Nanobody design against a VRR-NUC domain protein from an uncultured Caudovirales phage

The target is a VRR-NUC domain containing protein from an uncultured Caudovirales phage; VRR-NUC domains belong to a family associated with nuclease activity. The binder is a nanobody of 120 residues. Residues are numbered sequentially along each chain, not by an antibody numbering scheme.

Target sequence: MEMTESEFKDIIIAVAKRYGWLIHHDLPAQNSRGRWGTHIQGDVGFPDLVLLHPVSGKLYIVELKSDKGKLTPGQKRWMMAFENAGIYNTVLKPNDMEYALYLLTNHQI

Starting design: QVQLQESGGGLVQPGGSLRLSCAASGSIFRVLEMGWYRQTPGNQRELVATINLFGIANYADSLKGRFTISRENAENTVYLQMNSLKPEDTAIYYCKYELILTPYSVGDYWGQGTQVTVSS

Backbone model:
Amino acid sequence: MEMTESEFKDIIIAVAKRYGWLIHHDLPAQNSRGRWGTHIQGDVGFPDLVLLHPVSGKLYIVELKSDKGKLTPGQKRWMMAFENAGIYNTVLKPNDMEYALYLLTNHQI
Amino acid sequence: QVQLQESGGGLVQPGGSLRLSCAASGSIFRVLEMGWYRQTPGNQRELVATINLFGIANYADSLKGRFTISRENAENTVYLQMNSLKPEDTAIYYCKYELILTPYSVGDYWGQGTQVTVSS
């Protein structure tokens, strides 16, 4: 599957909305000088998506990558810290589509 | 455009069996949940059965044990095996698919309906 990271992200978000998830994700924005970037305070590399289902209480911290994408050092640090805190986190790629759809659709309402 | 078409309906005697199928035409990225609903005149469509993309089925309580839903993912086809049919099963049966067509086109699609009539 030759899906881009952006296309994969859009599918994940669309399905998550249908299944009642609260979604947090960052989008790049142009600053006043026309540069693209994500405006954050704090450590770089926070995972792309936070998915919280308000009824079931399931919480997923998810980094999205293209099939060839790799985690940055900042992303690895955040994900290890979430793991140490006992918070489920994962990397999903287009090749993980069926698993991703399972996570989003297979829960109690 | 995506279109769903049911087949396998018809006239059958009480105690008989029918097997409904639903086929999808058009460009589909993924099929999530599939299901069967039925409707009599003047009433809302009622759930008969659903089956998720992993093959886990759910049935309306009143139909316990008589109907079996199944799916064939390679052909995007859903089936309803109806056994021990009763006159009260007479209805128009509709398939419903939850489809991903594009990242911006995720939703429910309905078939055209097929008549099932159970009478002596």

The starting design sat on a mostly helical face of the target, using all three of its loops. In CDR1, F29 lay against target M1, M3, I11 and M97, R30 formed a salt bridge with target E98, and L32 packed against target V15 and L101. CDR2 contributed F54, which rested on target Y102. CDR3 did the rest: I100 and P103 met target I11, with I100 also reaching V15 and L101; Y104 hydrogen-bonded to target D10; V106 covered target A14 and R18; and E98 and D108 both formed salt bridges with target R18. The site was therefore a greasy patch with charged residues around it.

Everything below, structures and outcomes alike, comes from computation; no effect described here has been checked at the bench.

Step 1. The mutation was P103Y, in CDR3. In the starting design, P103 packed against target I11. The change is computed to be favorable, and Y103 was carried forward into the best design so far. The new tyrosine itself held no steady contact with the target. Its neighbor Y104 gained packing on target M3 and I11, while I100 let go of I11. The benefit may therefore have come indirectly, through Y104's larger nonpolar contact.

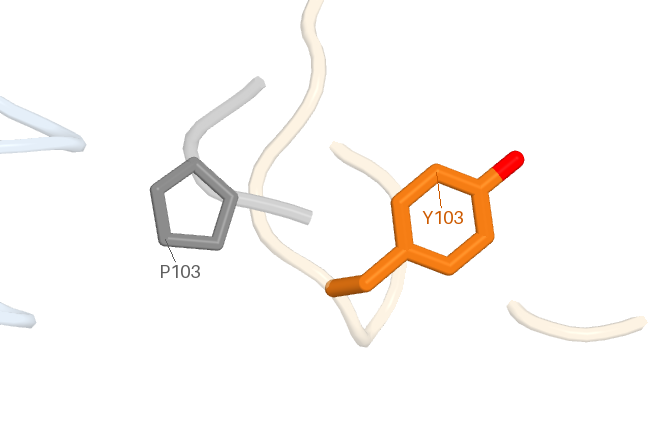
P103Y, with the old side chain in gray and the new one in orange; target residues are drawn in blue in these close-ups, but none is close enough to appear here. The close-ups each come from a single predicted structure, whose polar contacts are dashed; a bond that most other predictions lack is treated as absent in the text.

Step 2. F29M changed a CDR1 residue whose aromatic ring packed on target M3 and M97. The mutant is much less likely to bind, by the model, than the best design so far, so F29 stayed. No trustworthy placement emerged for the variant, so its contacts cannot be read. Methionine is also nonpolar, which suggests that greasiness alone was not enough and that the aromatic ring mattered.

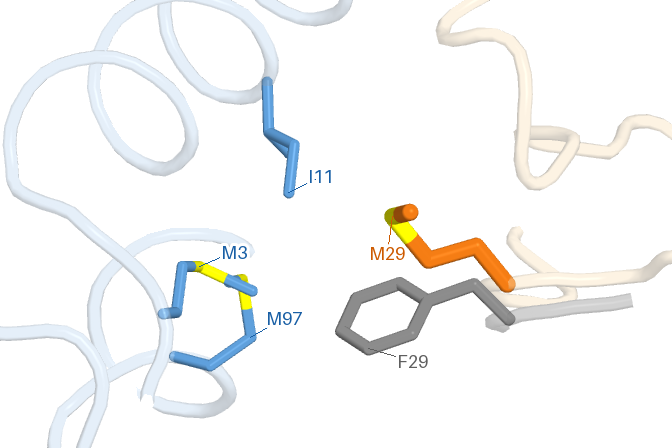
F29M, with the variant laid onto the earlier design's pose, near target M3, I11 and M97.

Step 3. L32P affected the CDR1 leucine that packed on target V15 and L101. This variant is predicted to bind far worse than the best design so far, and L32 was kept. Again the model gave no dependable pose, so there are no new contacts to compare. A likely factor is size: proline has a smaller side chain than leucine and offers less nonpolar surface to this patch.

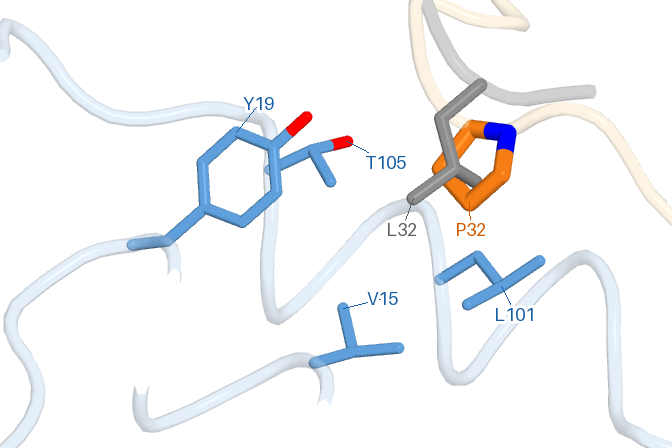
L32P, near target V15, Y19, L101 and T105.

Step 4. G107R put a large, positively charged side chain near the end of CDR3, where G107 had only grazed target R18. By the model, binding is about as likely as before, and the best design so far was left unchanged. R107 made no more of R18 than glycine had, plausibly because the two positive charges had no attraction to offer each other. Elsewhere contacts were traded: F54 gained target L101 and V106 gained V15, while L32 lost V15 and Y104 lost M3.

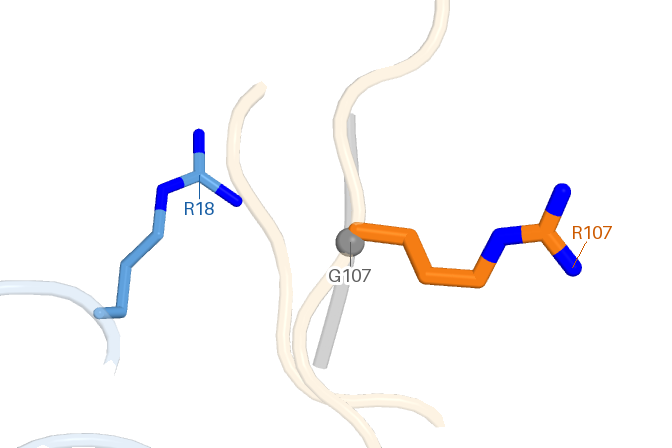
G107R, near target R18.

Step 5. E98I replaced a charged CDR3 residue with a nonpolar one. E98 had packed on target R18 and Y19, with a salt bridge to R18 and a hydrogen bond to Y19. The mutation is computed to be favorable, and I98 joined Y103 in the best design so far. I98 kept only packing on R18, while F54 gained target L101 and V106 gained V15. The binder's K96 now lay near R18, a pairing of like charges. The extra nonpolar contact may have outweighed the lost polar ones, especially as D108 still offered R18 a negative charge.

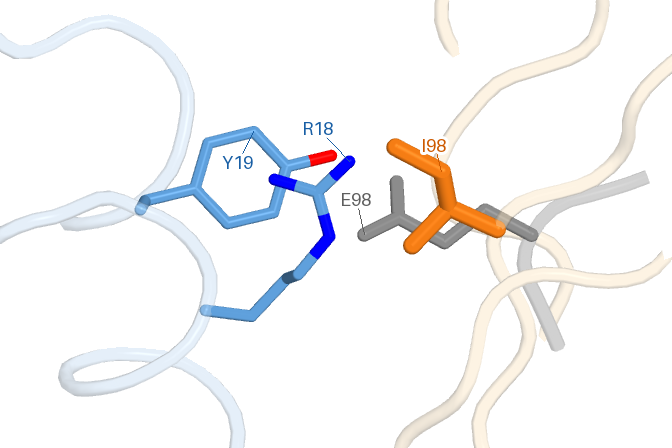
E98I, near target R18 and Y19.

Step 6. L32I/Y104E combined a CDR1 and a CDR3 mutation. L32 packed on target V15, Y19 and L101; Y104 packed on target M3, E7 and I11. The pair is predicted to bind worse than the best design so far and was not kept. I32 held V15 and Y19 but exchanged L101 for T105, and I100 gained I11. E104 still touched E7 and I11, but its negative charge now sat close to those of target E7 and D10. That repulsion is a plausible cause, though the two mutations were not separated.

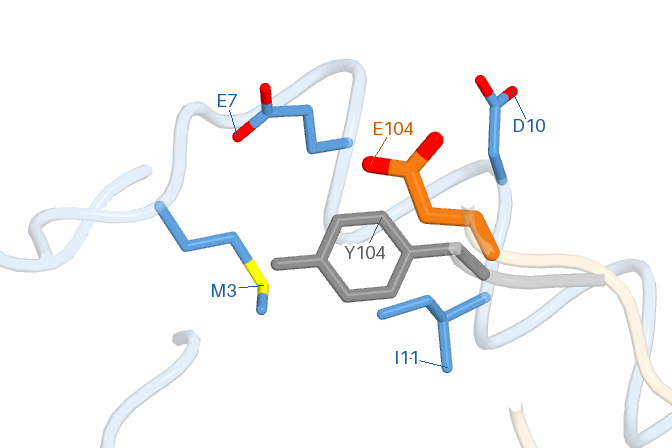
Y104E, near target M3, E7, D10 and I11.

Step 7. R30Y removed the CDR1 arginine that formed a salt bridge with target E98. The result is computed to be neutral, and R30 remained in the best design so far. Y30 packed on target M97, E98 and L101 instead. Aromatic contact probably made up for the lost charge pair, so this edge of the site seemed to accept either kind of side chain.

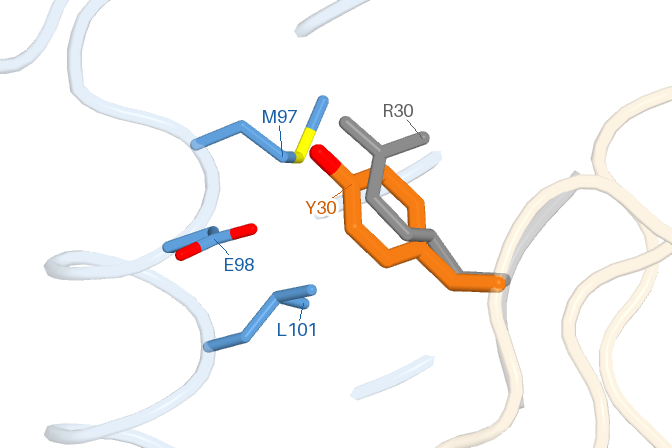
R30Y, near target M97, E98 and L101.

Step 8. R30M/I98E altered CDR1 and CDR3 together. R30 held its salt bridge with target E98, and I98 packed on target R18. The double mutant is less likely to bind, by the model, than the best design so far, and neither change was retained. M30 packed on target M97 and L101, and E98 regained its salt bridge with R18 and its hydrogen bond to Y19. However, I100 lost its packing on V15 and L101. That loss of nonpolar contact may explain the result, but the pair does not show which mutation was responsible.

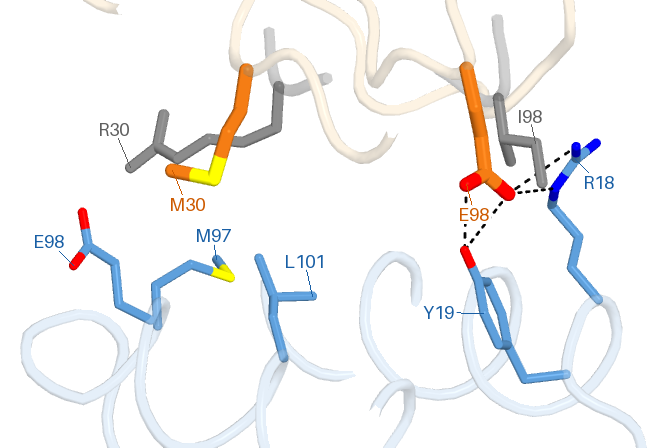
R30M and I98E, near target R18, Y19, M97, E98 and L101.

Step 9. L32S returned to the CDR1 leucine, which packed on target V15, Y19 and L101. The serine variant is predicted to bind far worse than the best design so far, so L32 stayed. S32 made a hydrogen bond to Y19 but had lost all the packing. A small polar side chain probably could not replace leucine's nonpolar bulk here.

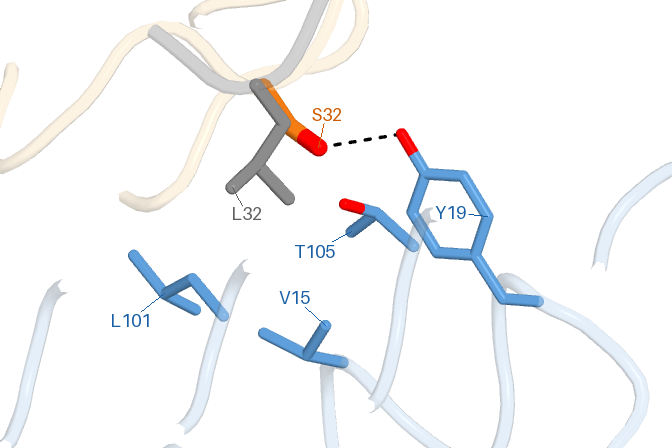
L32S, near target V15, Y19, L101 and T105.

Step 10. L32E placed a negative charge at the same position, where L32 touched target V15, Y19 and L101. It is computed to be strongly unfavorable, and the best design so far did not change. The model found no reliable pose, so no replacement contacts can be described. The likely problem is a charged group facing a largely nonpolar patch.

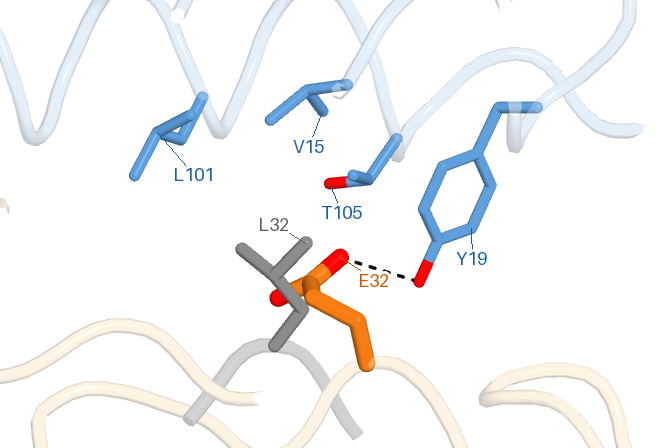
L32E, near target V15, Y19, L101 and T105.

Step 11. D108E lengthened an acidic CDR3 side chain that formed a salt bridge with target R18. Although the charge was the same, the mutant is predicted to bind worse than the best design so far, and D108 was retained. E108 only brushed against R18, and the salt bridge was gone. The difference in size is the probable reason, since nothing else about the side chain's chemistry changed much.

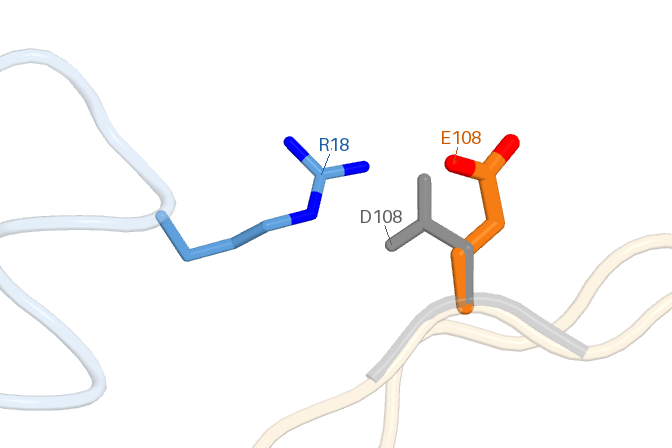
D108E, near target R18.

Step 12. I56H/V106M joined a CDR2 mutation to a CDR3 one. I56 had only a marginal contact with target N106, whereas V106 packed on target A14, V15 and R18. Together they are less likely to bind, by the model, than the best design so far, and both were dropped. H56 had no steady contact, and M106 touched the same three residues as valine. I100, however, lost V15 and L101. The larger methionine may have disturbed its neighbors, but the two mutations were not tested apart.

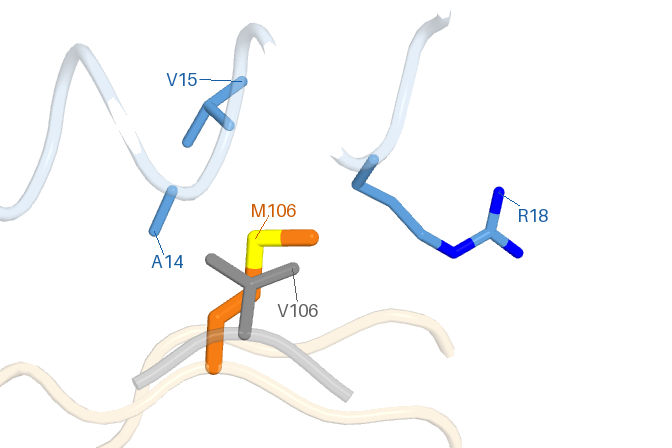
V106M, near target A14, V15 and R18.

Step 13. Y104F removed only the hydroxyl from a CDR3 tyrosine that packed on target M3, E7 and I11. The change is computed to make no real difference, and the best design so far kept Y104. F104 packed on the same three residues. This suggests that the aromatic ring did most of the work here and that the hydroxyl could be spared.

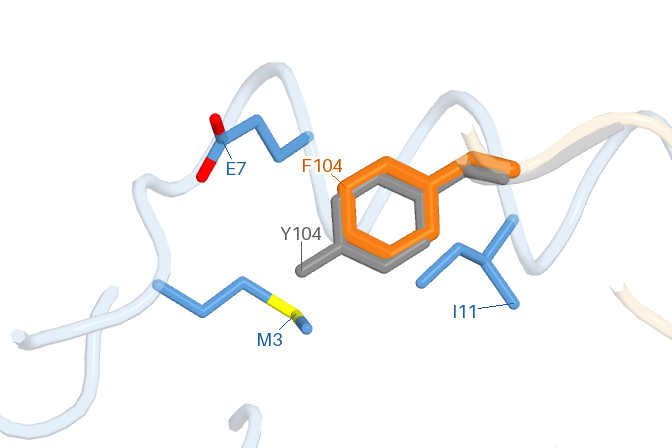
Y104F, near target M3, E7 and I11.

Step 14. D108Y exchanged the acidic CDR3 residue, with its salt bridge to target R18, for an aromatic one. The variant is predicted to bind far worse than the best design so far, and D108 stayed in place. Y108 still packed on R18, but it carried no negative charge. Losing the charge pairing is the likeliest reason, and packing alone did not appear to compensate.

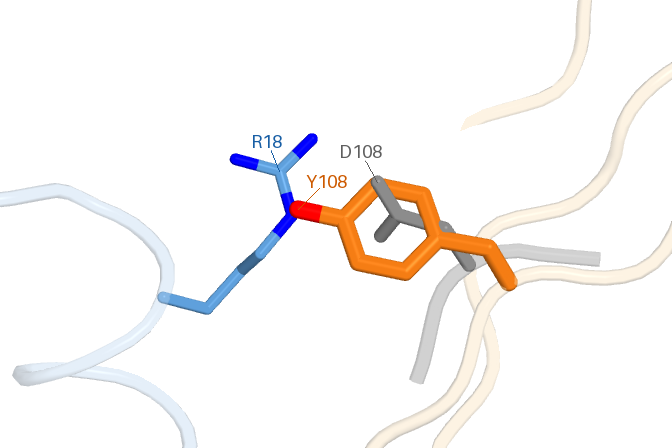
D108Y, near target R18.

Step 15. F54L traded an aromatic CDR2 side chain, packed on target L101 and Y102, for a smaller nonpolar one. Binding is expected to be about the same as for the best design so far, which kept F54. L54 held on to Y102 but lost L101, while the binder's R30 gained packing on L101. The retained nonpolar contact was probably sufficient, with no strict need for a ring.

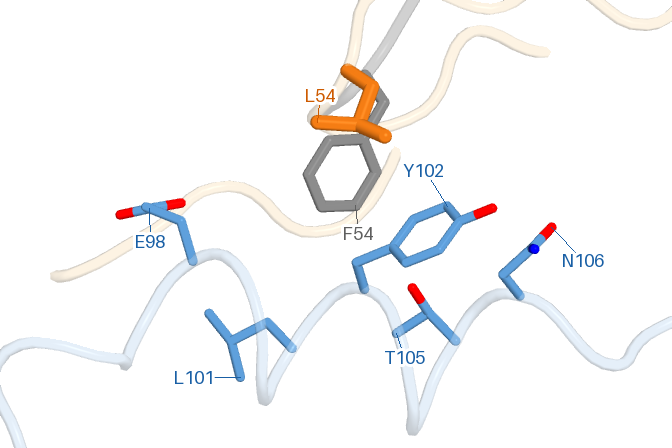
F54L, near target E98, L101, Y102, T105 and N106.

Step 16. I56T made a CDR2 residue more polar at a position where isoleucine had only skimmed target N106. The model sees no meaningful change, and I56 remained in the best design so far. T56 had no steady contact with the target. With so little contact to lose, a neutral result is unsurprising.

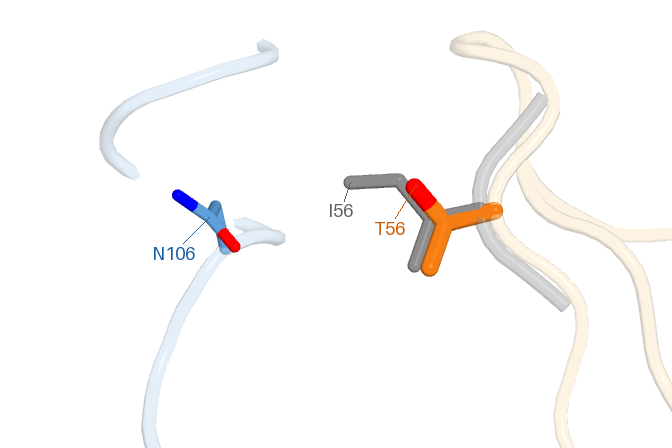
I56T, near target N106.

Step 17. R30Y/I98E changed the arginine paired with target E98 and the isoleucine packed on target R18. The double mutant is computed to be unfavorable against the best design so far, and neither mutation was adopted. Y30 packed on target M97, E98 and L101, while E98 regained its salt bridge with R18 and its hydrogen bond to Y19. V106 lost V15. Since R30Y alone was neutral in step 7, the likelier culprit is I98E, which reversed the favorable change of step 5.

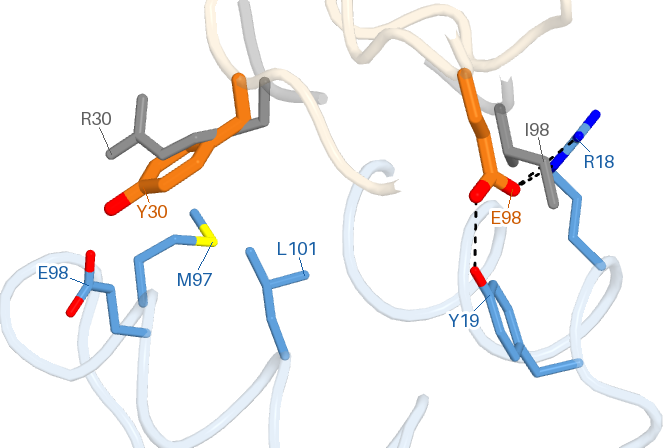
R30Y and I98E, near target R18, Y19, M97, E98 and L101.

Step 18. L99V/Y103S altered two CDR3 residues, neither of which had a steady contact with the target. The pair is predicted to bind better than the best design so far, and both mutations were carried forward. V99 and S103 also had no steady contact, so the interface does not explain the gain. Nor can it be assigned to either mutation, since they were made together.

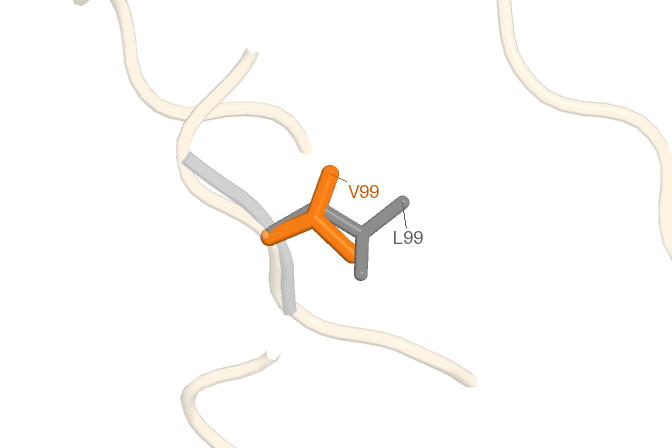
L99V, with no target residue close enough to be drawn.

The design from step 18 was the overall best. It differed from the start by E98I, L99V and P103S, the tyrosine of step 1 having given way to serine, and it is predicted to bind far better than the starting design.

Final design: QVQLQESGGGLVQPGGSLRLSCAASGSIFRVLEMGWYRQTPGNQRELVATINLFGIANYADSLKGRFTISRENAENTVYLQMNSLKPEDTAIYYCKYIVILTSYSVGDYWGQGTQVTVSS

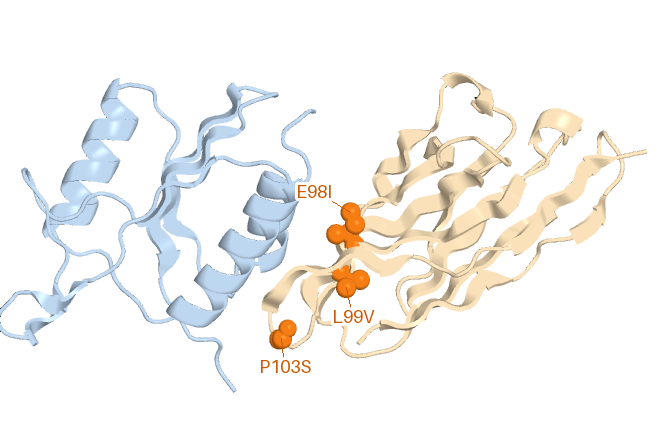
The whole final complex, with the target in pale blue, the binder in pale orange, and the side chains that differ from the start as orange spheres.

What this target wants from a binder, as far as the predictions go, is a nonpolar core with a well-placed negative charge beside it. The clearest demand was at position 32, facing target V15, Y19 and L101: leucine was favored, while proline, serine and glutamate were each predicted to be far worse. Isoleucine was tried only alongside Y104E, so its own effect remains open. At position 29, near target M3, I11 and M97, the predictions favored phenylalanine over methionine.

Position 104 favored an aromatic side chain against M3, E7 and I11, with or without the hydroxyl. Acidic groups look risky there because target E7 and D10 are close, although the glutamate was tested only in a pair. Position 108 favored aspartate, whose salt bridge with target R18 was matched neither by the longer glutamate nor by tyrosine. At position 98, also beside R18, isoleucine was favored over glutamate, so one acidic partner for R18 appeared to be enough.

Other positions were more forgiving. Position 30 accepted arginine or tyrosine, position 54 phenylalanine or leucine, and position 56 isoleucine or threonine. I100 and V106 supplied nonpolar contact with V15 and its surroundings, and the predictions give no reason to disturb them, though I100 was never mutated and V106 only as part of a pair. Finally, the gains at positions 99 and 103 are a reminder that residues without steady target contacts can still shift a prediction, for reasons the contacts do not reveal.